User: What surface does this minibinder cover on its target, the CRISPR-associated protein Cas5 from Streptomyces?

Target sequence: MNVQREPLTAWRAEFWAPVASFRDPLFPGLSHGLPLPPPSTVRGLLAAATGAPVESLALGMAAWSEGGGVDAETYHPISADGSNPAVSGRVRAVKGGMTIRDRPFLADVRLTVWLPGGDGDRIAQALRRPVWPLCLGRSQDVVHPLGLRRTALHPTDEAIVDHALAPVGGHGVPAATVHRMAASVSLDRLRTSWADYLWCDTATGPYPVRDAYQDDEGQAVWLLTP

Starting binder: SRMEELKEVLEAFEQGKIGLRELIQSIMLFLINLENDEEKREFLKLMKDFFRRNRNAEFYQKFKGLFKKMMRIFLGDGEEVEDVFR

Structure prediction before any mutation:
């Protein structure tokens, strides 16, 4: 359909978490995480800021992480040999038959979110004085805001894909991987909307893109629907 | 006190009672709620001693950069932060 897309104004919000973890819905019983926050998690972070039950605007996002580790779930602190297993984060056998499972986590997680339009203005104002503590994924994974600024979003056929999250079909970067993730969760939390997304765990140069914007720095931005 | 709570967290981690993720989260929460320059100075001294005790541990060697970044974000890029990691 030839609907001419117009430039938009958006807020660009940056967040940092020293640690975070994101469950892979395909492997719920295993110690296996997603390499980035799903859009539903980002929407939850925004809803915590505004105090709203949900935030369903179309938004852009990009995510980075620099490493990770493994932590033990339900680990008892004293092992029979006196070793300190928490130093390594490895799974350890414990007295009394308790089972410890690895809980992988991502470290040094950076998240950029683009918030267009009037909903973006409202959410950006809330991010300055959040209603609830901001968390990324699990409630104990506290997030720190790094910055909040205005930017323009211009429709484009070519942009720097970098770590931007795109719908399938948004680009053909060979290094991209496909991730099935929750786009949103309903108000009653009984329904999850799922989608397939493209993500590159590396910087890219300019690349042909479809249905994308670019911000003032040439970063590709896809407005992801709930 | 907040300083005594942080000391207990560091000791619990060294004793294996808590994992690395919980350690990192506790340090971040302390930094978020930092109240004054005296508390900052005590925090820096405590963390310097903690990192020196653990300088050869795998977690420190792997995550030294993350700890430094965390402190730079909340405390700035000054010499006092660099000194913690010497």
């Amino acid at each position: 359909m030839n609907v001419q897309r117009e430039p938009l104004t958006a807020w660009r919000a940056e967040f940092w978490a020293p640690v975070a973890s994101f469950r892979d819905p395909l492997f719920p019983g295993l110690s296996h995480g997603l390499p980035l926050p799903p859009p539903s998690t980002v929407r939850g972070l925004l809803a915590a800021a505004t105090g709203a039950p949900v935030e369903s605007l179309a938004l852009g996002m990009a995510a980075w992480s620099e490493g990770g580790g493994v932590d033990a779930e339900t680990y008892h602190p004293i092992s029979a040999d006196g070793s300190n297993p928490a130093v390594s984060g490895r799974v350890r056998a414990v007295k009394g038959g308790m089972t410890i499972r690895d809980r992988p986590f991502l470290a040094d997680v950076r998240l950029t979110v683009w918030l267009p339009g009037g909903d973006g203005d409202r959410i950006a104002q809330a991010l300055r004085r959040p209603v609830w503590p901001l968390c990324l994924g699990r409630s104990q994974d506290v997030v720190h805001p790094l910055g909040l600024r205005r930017t323009a979003l211009h429709p484009t056929d070519e942009a720097i894909v970098d770590h931007a999250l795109a719908p399938v079909g948004g680009h053909g970067v060979p290094a991209a991987t496909v991730h099935r993730m929750a786009a949103s969760v309903s108000l009653d939390r009984l329904r999850t909307s799922w989608a397939d997304y493209l993500w590159c765990d590396t910087a890219t140069g300019p690349y042909p893109v479809r249905d994308a914007y670019q911000d003032d720095e040439g970063q590709a931005v896809w407005l992801l629907t709930p | 006190s907040r300083m005594e709570e942080l000391k207990e967290v560091l000791e619990a981690f060294e004793q294996g009672k808590i994992g690395l993720r919980e350690l990192i989260q506790s340090i971040m929460l302390f930094l978020i709620n930092l109240e004054n320059d005296e508390e900052k100075r005590e925090f820096l001294k405590l963390m310097k001693d903690f990192f020196r005790r653990n300088r050869n541990a795998e977690f420190y060697q792997k995550f030294k950069g993350l700890f430094k970044k965390m402190m730079r974000i909340f405390l700035g890029d000054g010499e006092e932060v660099e000194d913690v990691f010497r």

Reply: It covers a patch of strands and loops where nonpolar side chains lie among charged ones, mainly using its helices 2 and 4. Every structure and outcome here is computed, and none comes from a measurement. Each design is compared with the reference, meaning the best so far, initially the starting binder.

User: What do M70V and F74T do in helix 4?

Reply: The design ranks lower. Binder Val70 still touches target Trp16 and Pro18, as methionine does, but Thr74 loses the phenylalanine's contact with target His144. Threonine may be too short to reach it.

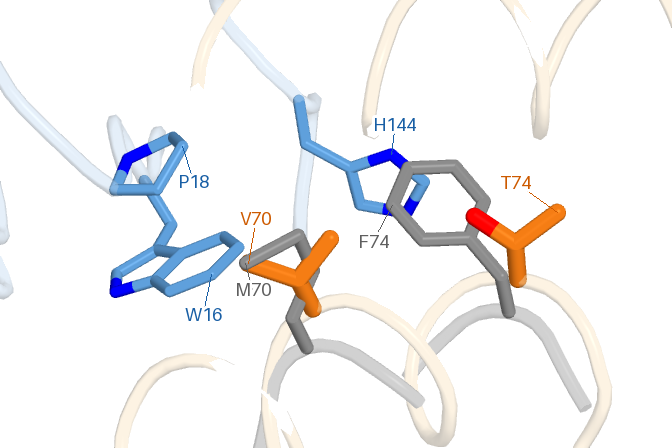
M70V and F74T, with old side chains gray, new ones orange and target Trp16, Pro18 and His144 blue. Here and below, any dashes link polar atoms that lie close in one sampled model; the description keeps to bonds found in a majority of the models.

User: What about K69R and F74H, in the same helix?

Reply: The modelled interface deteriorates sharply. Binder Arg69 preserves the lysine's packing and its salt bridge to target Asp108, but the more polar His74 only grazes target His144. The binder shifts, and its Phe13 loses target Asn84, Ala86 and Val87.

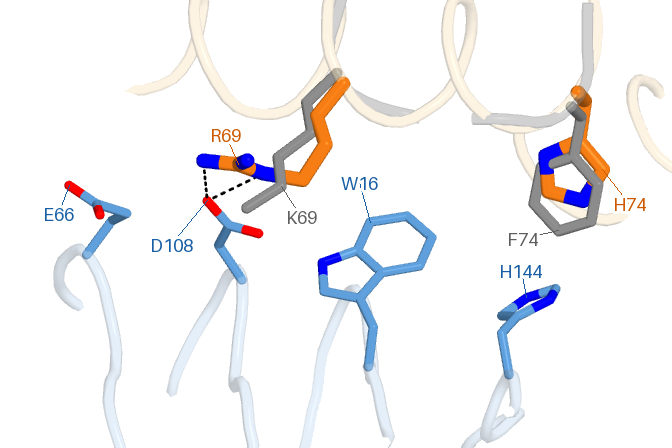
K69R and F74H beside target Trp16, Glu66, Asp108 and His144.

User: And Q25R in helix 2, with M70F?

Reply: This ranks far lower, and the binder cannot be placed reliably. In the reference, binder Gln25 hydrogen-bonds to target Asp141 and the Gln140 backbone, while Met70 rests against target Trp16 and Pro18. Either bulkier replacement might crowd its site.

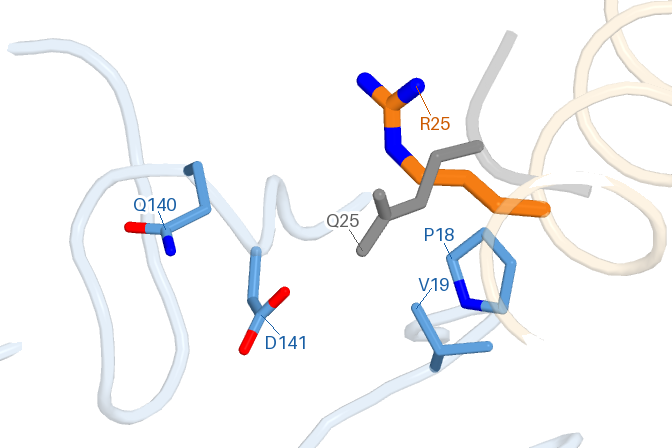
Q25R with target Pro18, Val19, Gln140 and Asp141.

User: How do L20M and R21P fare in helix 2?

Reply: They are predicted to be strongly deleterious, leaving the binding geometry uncertain. The original binder residues both touch target Phe105, and Arg21 forms a salt bridge with target Asp141. Proline restricts the backbone and may distort this end of the helix, though its effect cannot be separated from the methionine's.

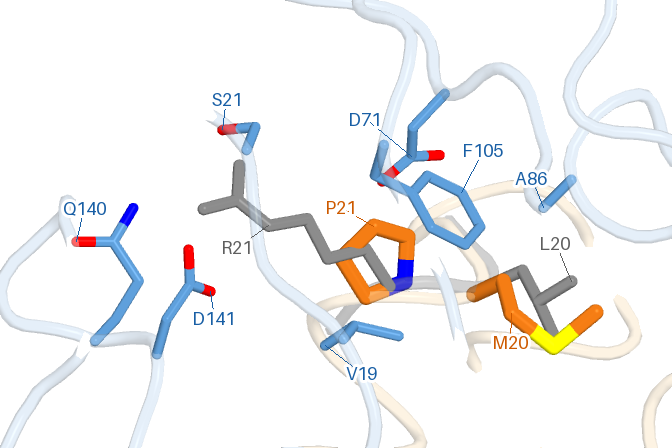
R21P and L20M laid onto the reference pose, near target Val19, Asp71, Phe105 and Asp141.

User: What happens with K62L and F63P in helix 4?

Reply: Predicted binding is weaker. Binder Lys62 hydrogen-bonds to the backbone of target Gly68, and Phe63 lies against target Gly68 and Phe105. Neither replacement holds a lasting contact. Leucine's side chain cannot donate a hydrogen bond, while proline removes the aromatic ring and may bend the helix.

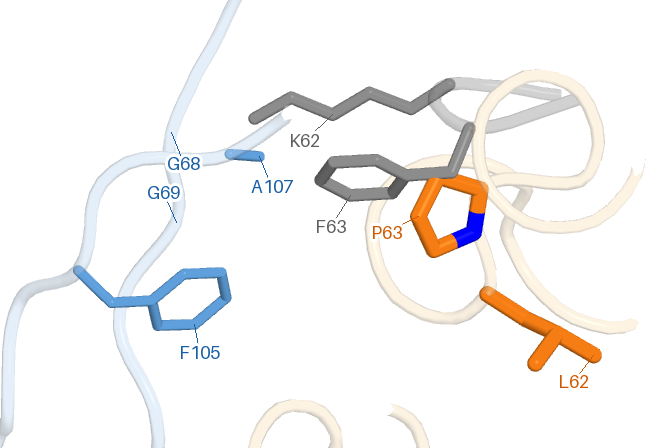
F63P and K62L near target Gly68, Gly69, Phe105 and Ala107.

User: Suppose K69R comes with the loop swap K17Q?

Reply: That ranks lower, so the starting binder remains the reference. Binder position 17 has no stable target contact either way, and Arg69 keeps the lysine's partners. Binder Phe13 loses target Asn84 and Ala86, but contacts at the swapped positions offer no explanation.

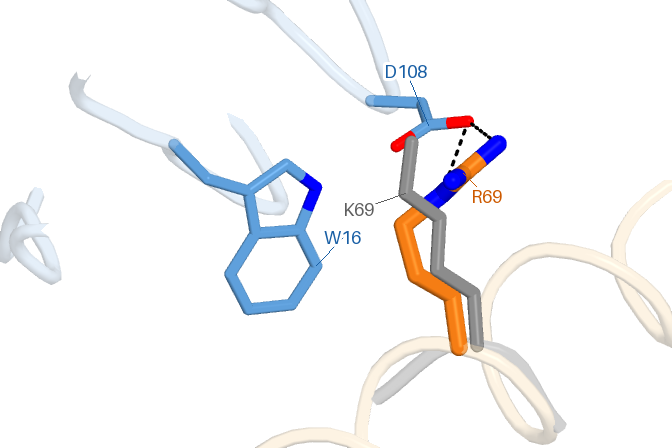
K69R beside target Trp16 and Asp108.

User: What of L20V in helix 2 and E58Q in helix 4?

Reply: The modelled interface improves, and both swaps enter the reference. Binder Val20 still touches target Phe105, while its backbone hydrogen bond moves from target Asp71 to the Glu73 backbone. Binder position 58 gives up a marginal contact with target Arg90. The pose shifts, detaching binder Phe13 from its partners. The smaller valine may allow better seating, but neither swap is tested alone.

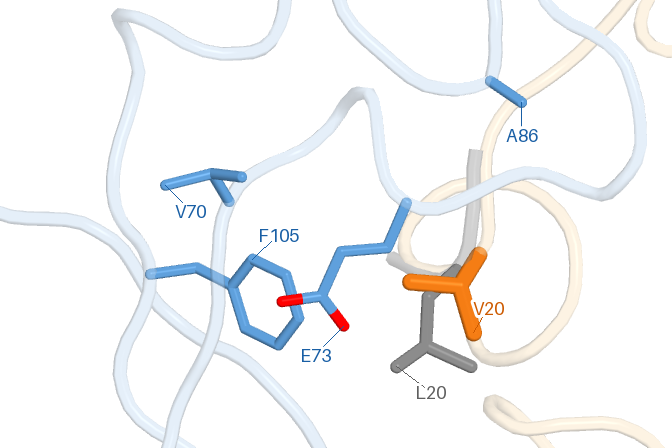
L20V with target Val70, Glu73, Ala86 and Phe105.

User: How do M70G and F74W compare with that reference?

Reply: The modelled interaction gets much weaker. Binder Trp74 keeps the packing against target His144 and adds a hydrogen bond, but Gly70 scarcely reaches target Trp16, the methionine's partner. Binder Ile24 also loses target Pro18. Glycine probably leaves a gap and loosens the helix, and tryptophan may be too bulky.

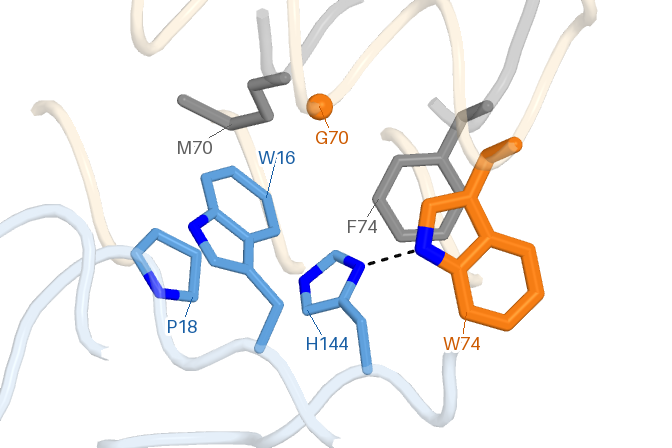
F74W and M70G near target Trp16, Pro18 and His144.

User: And E14D in helix 1, with L66F in helix 4?

Reply: The pair ranks much lower. The shorter binder Asp14 loses the glutamate's contact with target Tyr75. Binder Phe66 retains target Trp16 and Asp108 but loses Pro18. The binder shifts and trades other contacts, with its Ile24 also leaving Pro18, which suggests that the ring fits less well than leucine.

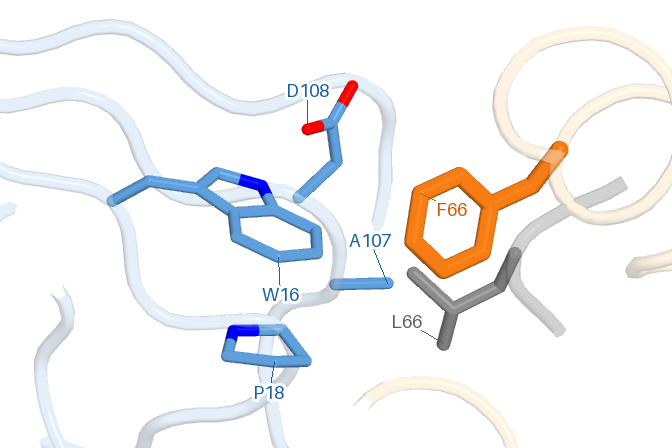
L66F among target Trp16, Pro18, Ala107 and Asp108.

User: What follows from I18Y in a loop and I24E in helix 2?

Reply: Predicted binding is far weaker, and no dependable pose emerges. In the reference, binder Ile18 has no consistent target partner, whereas Ile24 covers target Pro18 and Val19. Burying a charge against those nonpolar residues is a plausible cause, though the tyrosine could contribute.

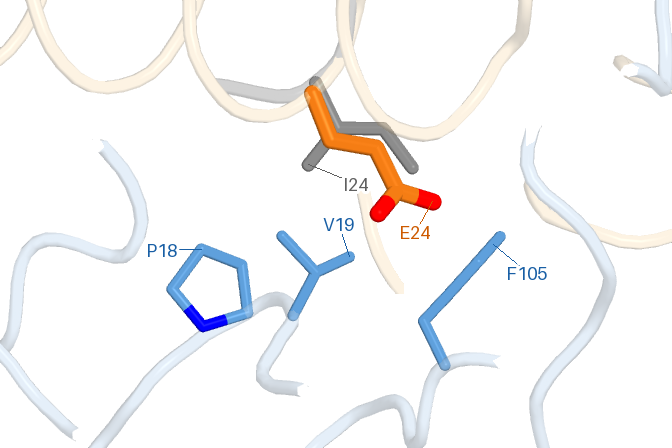
I24E laid onto the reference pose, beside target Pro18, Val19 and Phe105.

User: How about Q15L in helix 1 and A57Y in a loop?

Reply: These are predicted to be deleterious. Binder Tyr57 reaches target Tyr75, which alanine does not, and binder Met70 regains target Pro18, a contact absent from the current reference. Position 15 stays out of the interface. These added contacts do not account for the decline.

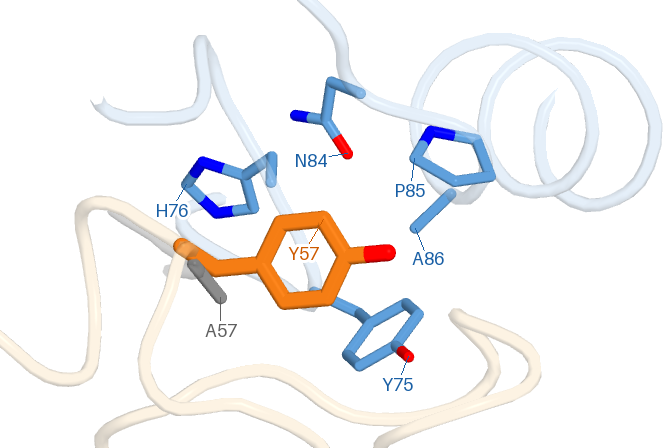
A57Y near target Tyr75, His76 and Pro85, with the old binder laid onto the new pose.

User: What do Q61K and F74L do in helix 4?

Reply: This design ranks higher and becomes the reference. Binder position 61 has no lasting target contact before or after, and Leu74 keeps the phenylalanine's packing against target His144. The pose adjusts, returning binder Met70 to target Pro18. Leucine may let the helix settle better, although Lys61 could help indirectly.

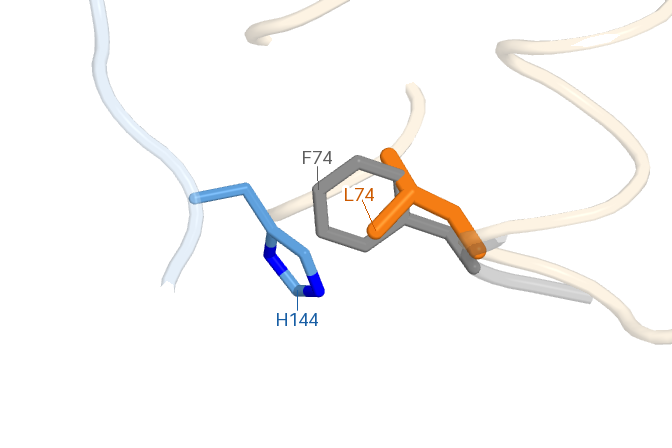
F74L beside target His144.

User: And the loop swap K17L, paired with K69R?

Reply: The modelled interface deteriorates. Binder position 17 still has no regular partner. Arg69 keeps the salt bridge to target Asp108, but the pose moves, and both it and binder Leu66 lose target Trp16. That lost packing may explain this decline, though Arg69 retains Trp16 in the earlier designs that also rank lower.

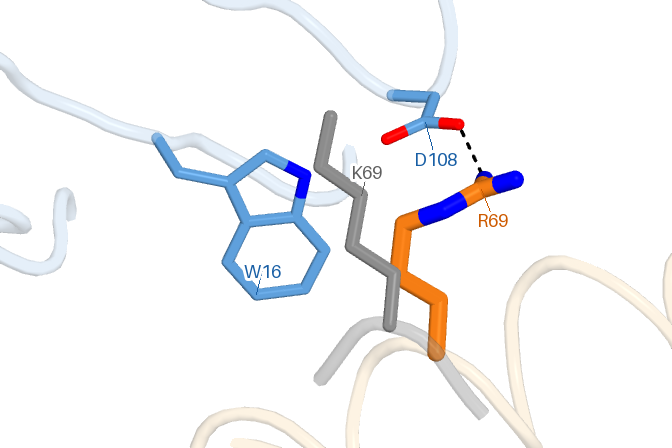
K69R with target Trp16 and Asp108.

User: What about R21D and M28S in helix 2?

Reply: The modelled interaction gets far weaker, and the binder sits in a different orientation. Its Arg21 touches target Val19, Asp71, Phe105 and Arg138, hydrogen-bonds to Ser21 and pairs with Asp141, whereas Asp21 touches only target Val142. Binder Met28 spans target Trp16, Pro18, Val142 and His144, while serine merely brushes His144 and Pro145. Short polar side chains probably cannot supply the same packing.

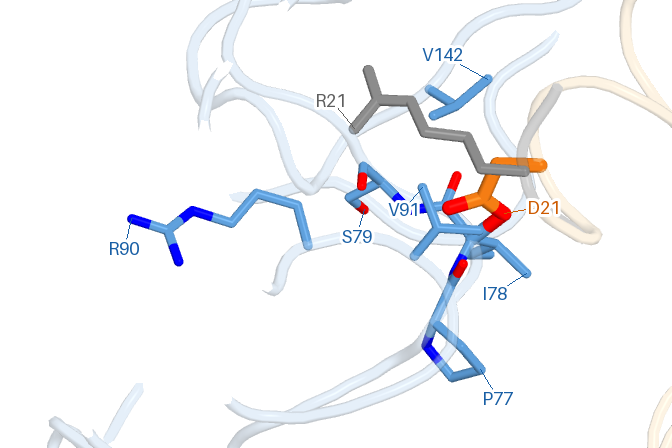
R21D near target Pro77, Arg90 and Val142, with the old binder laid onto the new pose.

User: How do F13V in helix 1 and R21L in helix 2 fare?

Reply: Predicted binding is stronger, and both swaps are kept. Neither side chain at binder position 13 steadily engages the target. Binder Leu21 retains target Val19, Asp71 and Phe105, giving up the arginine's hydrogen bond and salt bridge but also removing a positive charge near target Arg138. As the pose shifts, binder Gln25 loses target Val19, and binder Leu29 loses target Val142. Nonpolar packing without charge repulsion may outweigh these losses, though F13V could contribute too.

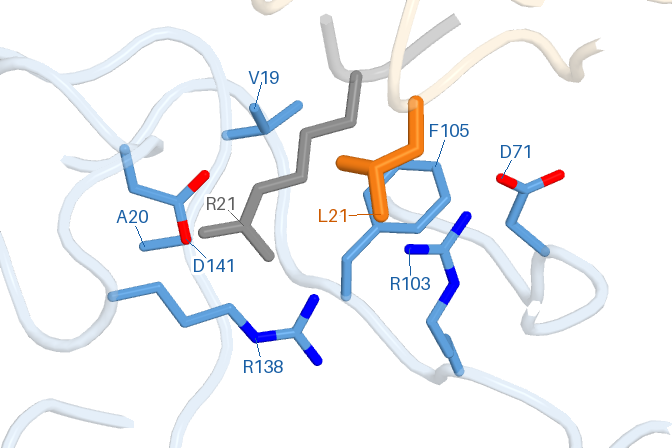
R21L among target Val19, Asp71, Phe105, Arg138 and Asp141.

User: Which design is best overall?

Reply: The one carrying F13V, L20V, R21L, E58Q, Q61K and F74L. It ranks far higher than the start, and its interface is predicted with confidence.

Final binder: SRMEELKEVLEAVEQGKIGVLELIQSIMLFLINLENDEEKREFLKLMKDFFRRNRNAQFYKKFKGLFKKMMRILLGDGEEVEDVFR

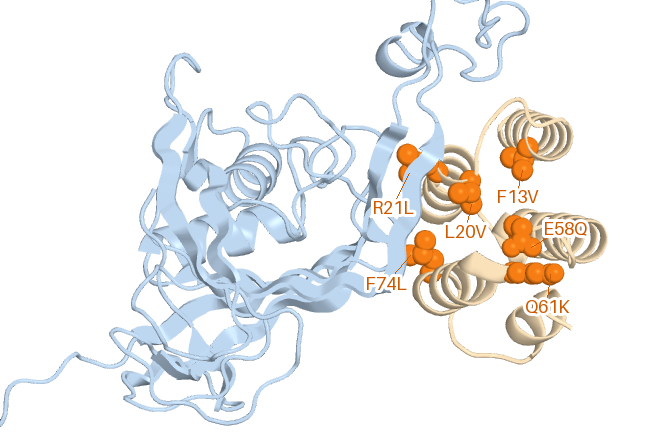
The whole final complex, with the target pale blue, the binder pale orange and side chains that differ from the start as orange spheres.

User: What does this target want from a binder?

Reply: The predictions favor two helices presenting mostly medium-sized nonpolar side chains. On binder helix 2, Leu21, Ile24, Met28 and Ile32 cover the target surface around Phe105, Val19, Pro18 and Val142. On helix 4, Leu66, Met70, Ile73 and Leu74 cover target Trp16, Pro18 and His144, while the ring of binder Phe63 meets target Phe105. Polar links accompany this packing: binder Gln25 to target Asp141, binder Lys62 to the target Gly68 backbone, and binder Lys69 to target Asp108.

Because the swaps come in pairs, preferences at single positions remain inferences. The predictions disfavor proline or glycine in the contact helices, acidic residues at binder positions 21 and 24, serine at 28, and arginine at 25 or 69. They also lean against phenylalanine at 66, replacing Met70, and polar or oversized side chains at 74. They favor keeping the nonpolar patch around target Trp16 and Pro18 covered, and an extra contact or hydrogen bond does not by itself ensure a higher rank.